Side-chain variants of an antibody Fv against nitrogen regulatory protein P-II

The target is nitrogen regulatory protein P-II from Maricaulaceae: MARTVRKKLIAIVETPHLKRLIDLFRQCGVTGFTVLEGREGSGLGGDWTREDVLDATEMKVVLSVMKPETAEKVFELAEPFFARYPGIIYAHDVEVVRGERF

The starting Fv, numbered sequentially along its heavy (H:) and light (L:) chains, with target residues left unprefixed, is: VH: QVQLVQSGAEVKKPGASVKVSCKAFGYTFTSYFIHWVRQAPGQGLEWVGWIYPRSGVTNYAQKFQGRVTMTRDTSISTAYMELSRLRSDDTAVYYCARSLEEGYPTGGMAYWGQGTMVTVSS VL: DIQMTQSPSSVSASVGDRVTIACRASQSIDDNLNWYQQRPGKAPQLLIYAASTLHSGVPSRFSGSGSGTDFTLTINSLQPEDFATYYCQQNYSAPRTFGGGTKLEIK

Structure prediction before any mutation:
Amino acid sequence: MARTVRKKLIAIVETPHLKRLIDLFRQCGVTGFTVLEGREGSGLGGDWTREDVLDATEMKVVLSVMKPETAEKVFELAEPFFARYPGIIYAHDVEVVRGERF
Amino acid sequence: QVQLVQSGAEVKKPGASVKVSCKAFGYTFTSYFIHWVRQAPGQGLEWVGWIYPRSGVTNYAQKFQGRVTMTRDTSISTAYMELSRLRSDDTAVYYCARSLEEGYPTGGMAYWGQGTMVTVSS
Amino acid sequence: DIQMTQSPSSVSASVGDRVTIACRASQSIDDNLNWYQQRPGKAPQLLIYAASTLHSGVPSRFSGSGSGTDFTLTINSLQPEDFATYYCQQNYSAPRTFGGGTKLEIK
Repeated sequence: MARTVRKKLIAIVETPHLKRLIDLFRQCGVTGFTVLEGREGSGLGGDWTREDVLDATEMKVVLSVMKPETAEKVFELAEPFFARYPGIIYAHDVEVVRGERF
Repeated sequence: QVQLVQSGAEVKKPGASVKVSCKAFGYTFTSYFIHWVRQAPGQGLEWVGWIYPRSGVTNYAQKFQGRVTMTRDTSISTAYMELSRLRSDDTAVYYCARSLEEGYPTGGMAYWGQGTMVTVSS
Repeated sequence: DIQMTQSPSSVSASVGDRVTIACRASQSIDDNLNWYQQRPGKAPQLLIYAASTLHSGVPSRFSGSGSGTDFTLTINSLQPEDFATYYCQQNYSAPRTFGGGTKLEIK
């Protein structure tokens, strides 16, 4: 059983903008992702917590594993997205089994 | 006002290549995706792929992978689609179309060129 | 690839009629469905995106509905200029795919 190198991509995005980011992923050929709820966080825009209704914007975490060339497309399309909306996107190498799935 | 103007009709022999141009007017060319869609005579629409002119990133339908190349020249606001190793079933009108929203390939293809007829016959 | 199935393939109707056109996706595409109108000899034009949102300048007699796998385009009070072929198109994932088209003929 061979292990295959892929990119694990992580995006942190405000809930109102999640759908738009997921649409970008799909248009780049991303076939799978998982969305996690953010409990709380901190950044240049201040602190926030999930379910805080006092002007805090809840964040979501998107995890996905993909081929390196797909990740490059995602980064190119996401750059202007994150220039407009708070959040970050980053990636690192991972090894996967059944690499043809990704 | 947004306008896409395509190059003229082409007649080609099987095995040749064709390069169709699409010049954009009335908007910031680099900010919107350009899609290419074709329509064989009497048939429906078929998506070929998109290019994001800002970066040059492309995404092609698998059917065309290896035969299609989409490029752009941002200095003249022009996108190009080149299709190689032409076959008779590549005979179609080829359209360029701009995405609806800045920075997104989604939301529909809002503005279309007039189409370029490419005829492949021996 | 996501297959899009349109029905009917053609329909004849009179001015003033209400016409509905169905589009079914081979898997859920949420609301990522567009409708285009193509008049004879012309490029397609965007009518509706996100399943139900009218594109700027589209007459209100056009409406779209549905989500998931089943979608409908409705034309209320058909006008002579509505003679055209209508295509649905999924925008959920690459490659983008179109339905086979519905040719609307005005009696």

All structures and binding effects described here are computed predictions rather than measurements.

The first design places tyrosine at both H:Gly103 in CDR-H3 and L:Asn32 in CDR-L1. The glycine only grazes target Leu24, and the asparagine scarcely reaches Lys19 and Asp23. Predicted affinity rises, and this design becomes the parent. H:Tyr103 rests against Pro80, while L:Tyr32 lies against Asp23 and hydrogen-bonds to it. The larger side chains probably fill vacant space, although their contributions cannot be separated here.

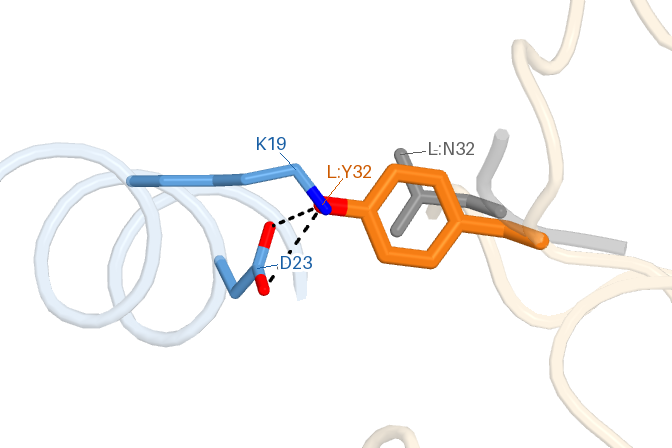
Tyrosine (orange) in place of L:Asn32 (gray), with target Lys19 and Asp23 in blue. Only one of the repeated predictions is pictured each time, with dashes for its possible hydrogen bonds; a bond that most other predictions lack is treated as absent in the text.

Lysine is next put in place of H:Ser55, a CDR-H2 residue that sits against Glu76. Relative to the parent, the swap seems to leave predicted complex formation about the same, and it is not kept. The lysine still touches Glu76 and forms salt bridges with Glu76 and Glu79. The cost of desolvating and ordering a long, charged side chain may cancel that attraction.

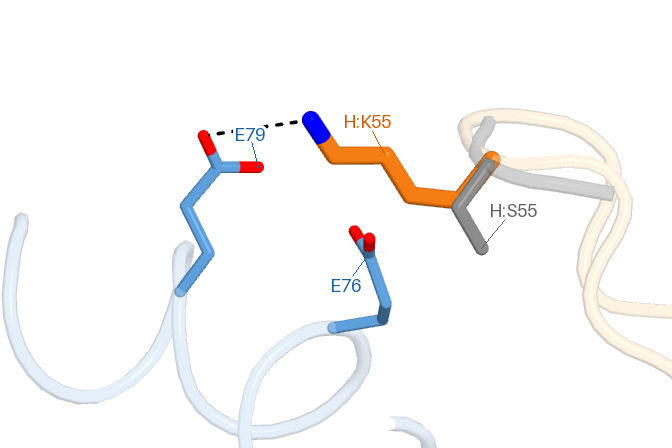
Lysine in place of H:Ser55, with target Glu76 and Glu79.

Another design has histidine in place of the same H:Ser55, beside Glu76. According to the structural model, this decreases binding, so serine stays. Histidine contacts and hydrogen-bonds to both Glu76 and Glu79, which does not explain the loss. With lysine and histidine alike, added contacts to this acidic patch bring no predicted benefit.

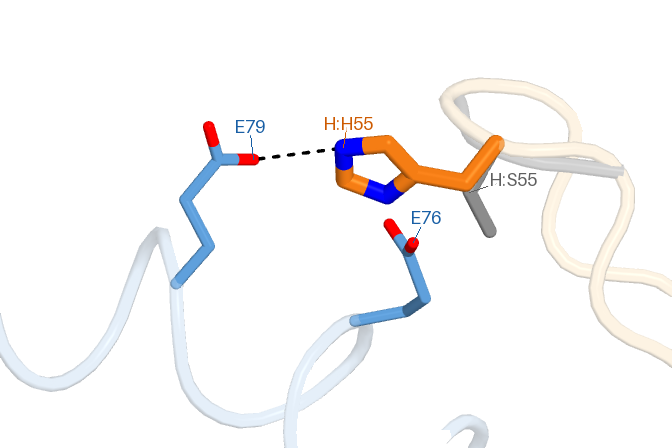
Histidine in place of H:Ser55, with target Glu76 and Glu79.

Here aspartate is examined in place of L:Asn91, a CDR-L3 residue whose backbone hydrogen-bonds to Gln27. Predicted binding is enhanced, and the swap is carried forward. The backbone bond persists, while H:Pro105 loses its contact with Leu24. No new contact accounts for the gain, though the added negative charge might act at longer range.

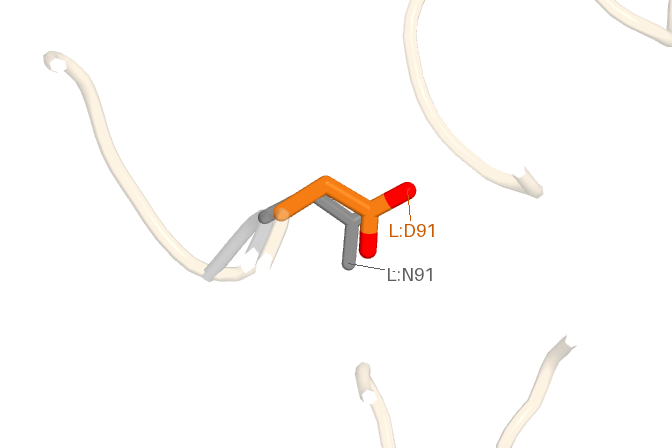
Aspartate in place of L:Asn91.

The next design combines histidine in place of H:Trp50, which lies against Leu77 from CDR-H2, with glutamate in place of H:Pro105, which lies against Gln27 from CDR-H3. Per the model, binding moves sharply downward, and the parent is retained. No reliable bound arrangement emerges, so new contacts cannot be assigned. Shrinking the aromatic cover over Leu77 and exchanging a rigid proline for a charged residue are both plausible causes, but neither is tested alone.

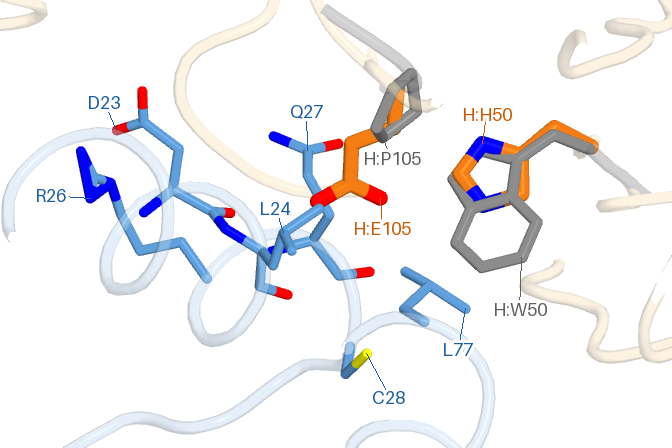
Histidine in place of H:Trp50 and glutamate in place of H:Pro105, overlaid on the parent's pose, with target Asp23, Leu24, Arg26, Gln27, Cys28 and Leu77.

Tyrosine is then tried in place of L:Ala94, which only brushes Gln27 from CDR-L3. Predicted affinity falls, and the swap is dropped. The tyrosine presses on Gln27 and hydrogen-bonds to its side chain and backbone, and contacts appear elsewhere with Arg26 and Pro80. However, H:Trp50 leaves Leu77, and the hydrogen bonds from H:Thr58 to Lys73 and H:Asn59 to Gln27 disappear. The bulky ring probably makes room for itself by unseating CDR-H2.

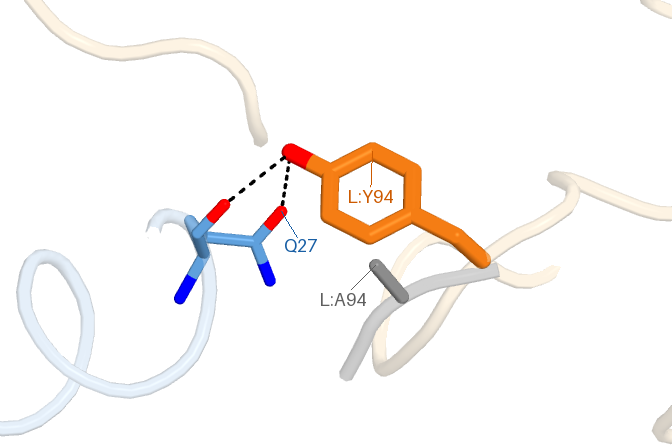
Tyrosine in place of L:Ala94, with target Gln27.

In CDR-L1, glutamate takes the place of L:Tyr32, which in the parent touches Lys19 and Asp23 and hydrogen-bonds to the latter. The swap seems to disfavor complex formation in the model, so tyrosine remains. Glutamate forms a salt bridge with Arg26 but brings its negative charge close to Asp23. That repulsion and the loss of the ring likely outweigh the new pairing.

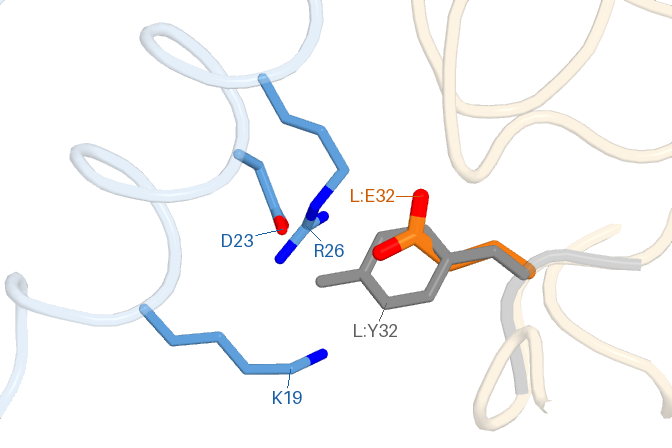
Glutamate in place of L:Tyr32, with target Lys19, Asp23 and Arg26.

The following design has phenylalanine in place of L:Tyr92, a CDR-L3 residue that leans on Arg26 and makes a backbone hydrogen bond to Gln27. According to the structural model, binding is essentially unaffected, and the parent stands. Phenylalanine preserves both interactions, suggesting that the tyrosine hydroxyl contributes little.

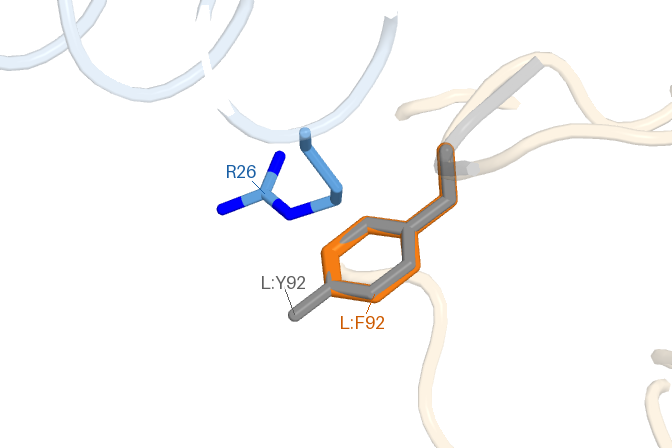
Phenylalanine in place of L:Tyr92, with target Arg26.

Histidine in place of H:Val57 is examined together with glutamine in place of H:Glu101. The valine, in CDR-H2, contacts Lys73 and Glu76, and the glutamate, in CDR-H3, forms a salt bridge with Arg20. Predicted binding is diminished, and neither swap is kept. Histidine retains the valine's contacts, whereas glutamine hardly reaches Arg20. L:Tyr32 also loses its hydrogen bond to Asp23, although H:Glu102 gains one to Arg20 and H:Thr106 one to Asp23. The missing salt bridge is a plausible cause, but a cost from histidine cannot be excluded.

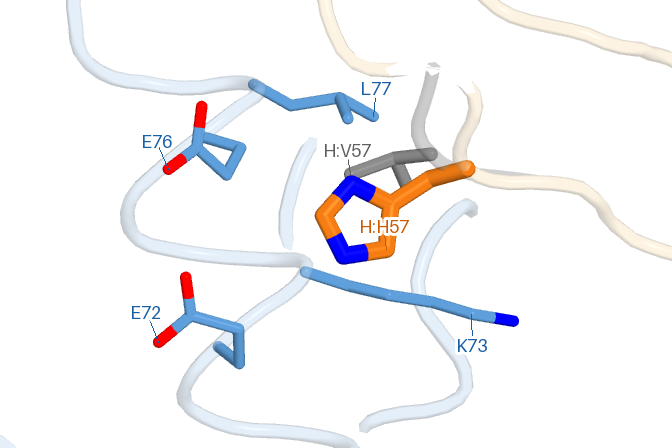
Histidine in place of H:Val57, with target Glu72, Lys73, Glu76 and Leu77.

Proline is next put in place of L:Ala94, still in only marginal contact with Gln27. Per the model, binding moves upward, and this design becomes the parent. Proline settles against Gln27 without the CDR-H2 losses seen with tyrosine. Its compact ring appears to suit the available space and may also stiffen the loop.

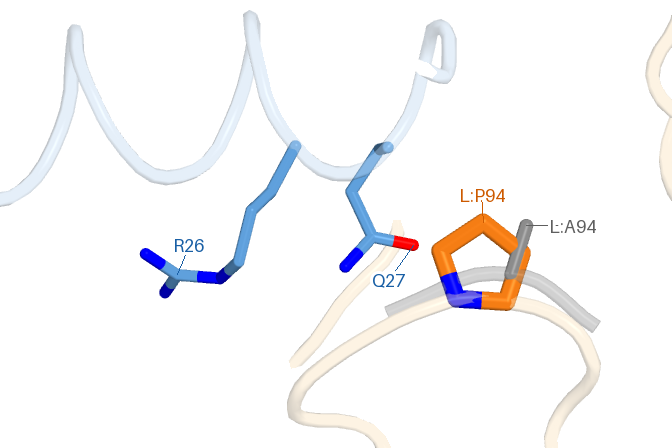
Proline in place of L:Ala94, with target Arg26 and Gln27.

A further design pairs phenylalanine in place of H:Tyr52, which touches Leu77 from CDR-H2, with asparagine in place of L:Asp30, a CDR-L1 salt-bridge partner of Lys19. Predicted affinity is about level, and the parent is unchanged. Phenylalanine reaches both Leu77 and Pro80, while asparagine has no lasting contact with the target. Lys19 also loses its salt bridge with L:Asp31 but gains a hydrogen bond with L:Tyr32, and H:Pro105 replaces H:Tyr104 against Leu24. Gains and losses may offset each other, or each may be small.

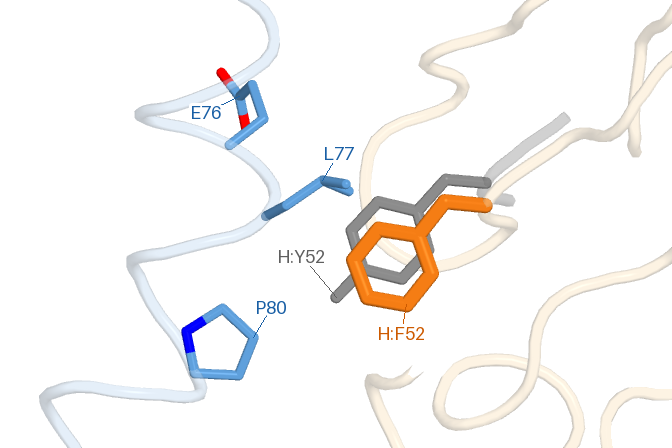
Phenylalanine in place of H:Tyr52, with target Glu76, Leu77 and Pro80.

Within CDR-H3, arginine in place of H:Tyr104 accompanies serine in place of H:Thr106. The tyrosine spans Arg20, Asp23 and Leu24 and hydrogen-bonds to Asp23, while the threonine abuts Gln27. Relative to the parent, the pair seems to leave modelled complex formation much as it was, and is not adopted. Arginine forms a salt bridge with Asp23 but sits near the like-charged Arg20. Serine hydrogen-bonds to Asp23, L:Tyr32 shifts its hydrogen bond from Asp23 to Arg26, and H:Pro105 reaches Leu77. Attraction and repulsion may roughly balance on this surface of mixed charge.

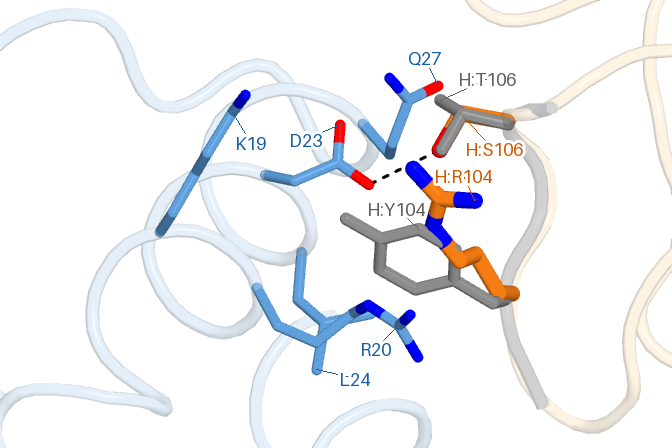
Arginine in place of H:Tyr104 and serine in place of H:Thr106, with target Lys19, Arg20, Asp23, Leu24 and Gln27.

Alanine is then tried in place of L:Tyr92, which lies along Arg26 and now makes backbone hydrogen bonds to Arg26 and Gln27. According to the structural model, this decreases binding, and tyrosine is retained. Alanine has little contact with either residue, and H:Tyr104 loses its hold on Asp23. Since phenylalanine is tolerated here, the aromatic ring is probably what matters.

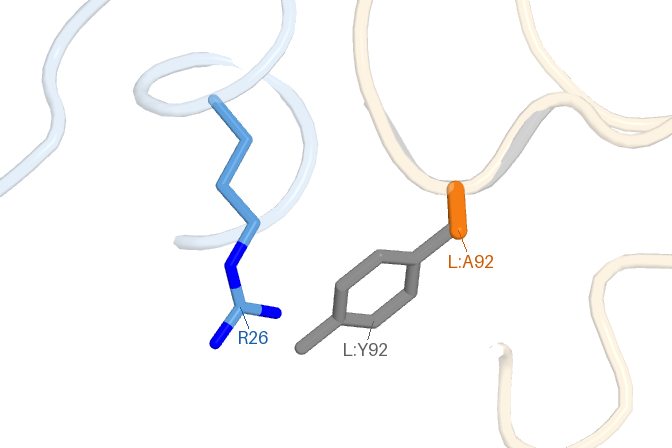
Alanine in place of L:Tyr92, with target Arg26.

Here valine is examined in place of H:Thr106, the CDR-H3 residue abutting Gln27. Computed binding is enhanced, and the swap joins the parent. Valine keeps the Gln27 contact, while H:Tyr104 comes away from Leu24, so the contacts alone do not explain the gain. Exchanging a hydroxyl for a methyl group preserves the shape and may make the side chain easier to bury.

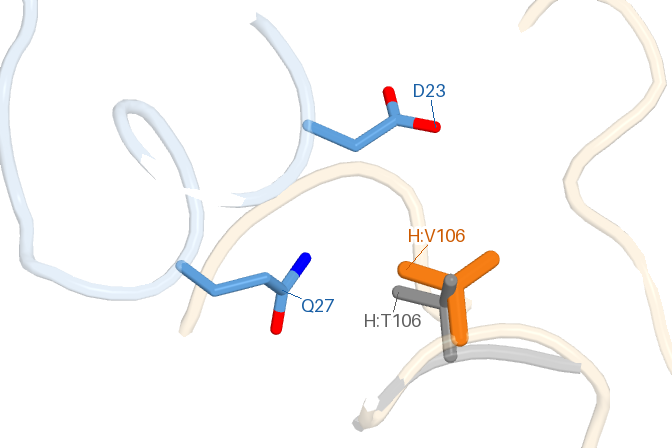
Valine in place of H:Thr106, with target Asp23 and Gln27.

In the same loop, valine is put in place of H:Tyr103, which rests on Pro80. Per the model, binding moves downward, and tyrosine stays. Valine still touches Pro80, H:Tyr52 joins it there, and H:Glu102 gains a salt bridge with Arg84, but H:Trp50 and H:Val57 both lose Leu77. The larger ring may support a pose that keeps CDR-H2 seated on that leucine.

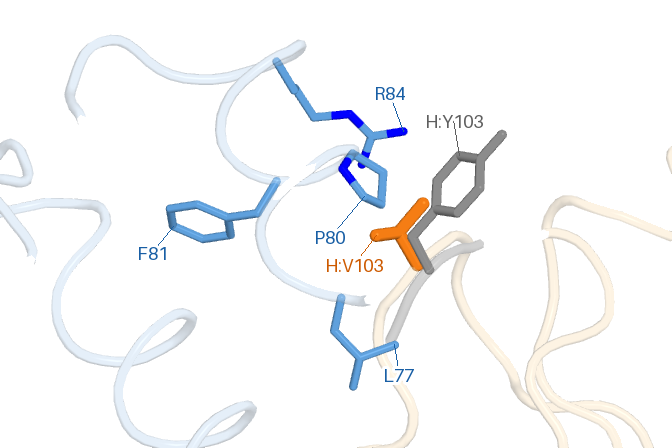
Valine in place of H:Tyr103, with target Leu77, Pro80, Phe81 and Arg84.

The best design overall carries H:Tyr103, H:Val106, L:Tyr32, L:Asp91 and L:Pro94. It is predicted to bind far better than the starting Fv, and its interface is modelled with confidence.

Its sequence is: VH: QVQLVQSGAEVKKPGASVKVSCKAFGYTFTSYFIHWVRQAPGQGLEWVGWIYPRSGVTNYAQKFQGRVTMTRDTSISTAYMELSRLRSDDTAVYYCARSLEEYYPVGGMAYWGQGTMVTVSS VL: DIQMTQSPSSVSASVGDRVTIACRASQSIDDYLNWYQQRPGKAPQLLIYAASTLHSGVPSRFSGSGSGTDFTLTINSLQPEDFATYYCQQDYSPPRTFGGGTKLEIK

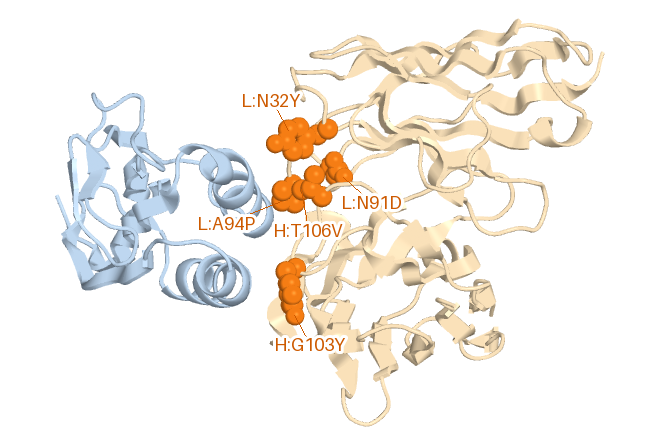
The whole final complex, with the target in pale blue, the binder in pale orange and side chains that differ from the start as orange spheres.

The predictions favor a binder that covers two helical stretches of the target. On the stretch from Lys19 to Cys28, they favor compact nonpolar side chains around Gln27, supplied by L:Pro94, H:Pro105 and H:Val106, alongside hydrogen bonds from H:Asn59, L:Arg96 and the CDR-L3 backbone, where aspartate is preferred to asparagine at L:91. They also favor tyrosine at L:32 against Asp23 and an aromatic ring at L:92 against Arg26. The best design keeps acidic H:Glu101 and L:Asp31 opposite Arg20 and Lys19, though neither is tested alone.

On the stretch from Lys73 to Pro80, the favored arrangement surrounds Leu77 with H:Phe33, H:Trp50, H:Tyr52 and H:Val57 and sets H:Tyr103 on Pro80, while serine suffices at H:55. The predictions argue against a bulky ring at L:94, a negative charge at L:32, histidine at H:55, small side chains at L:92 or H:103, and histidine at H:50 combined with glutamate at H:105. Overall, they favor side chains that fit the available space and preserve the packing on Leu77 over those that merely add salt bridges or hydrogen bonds.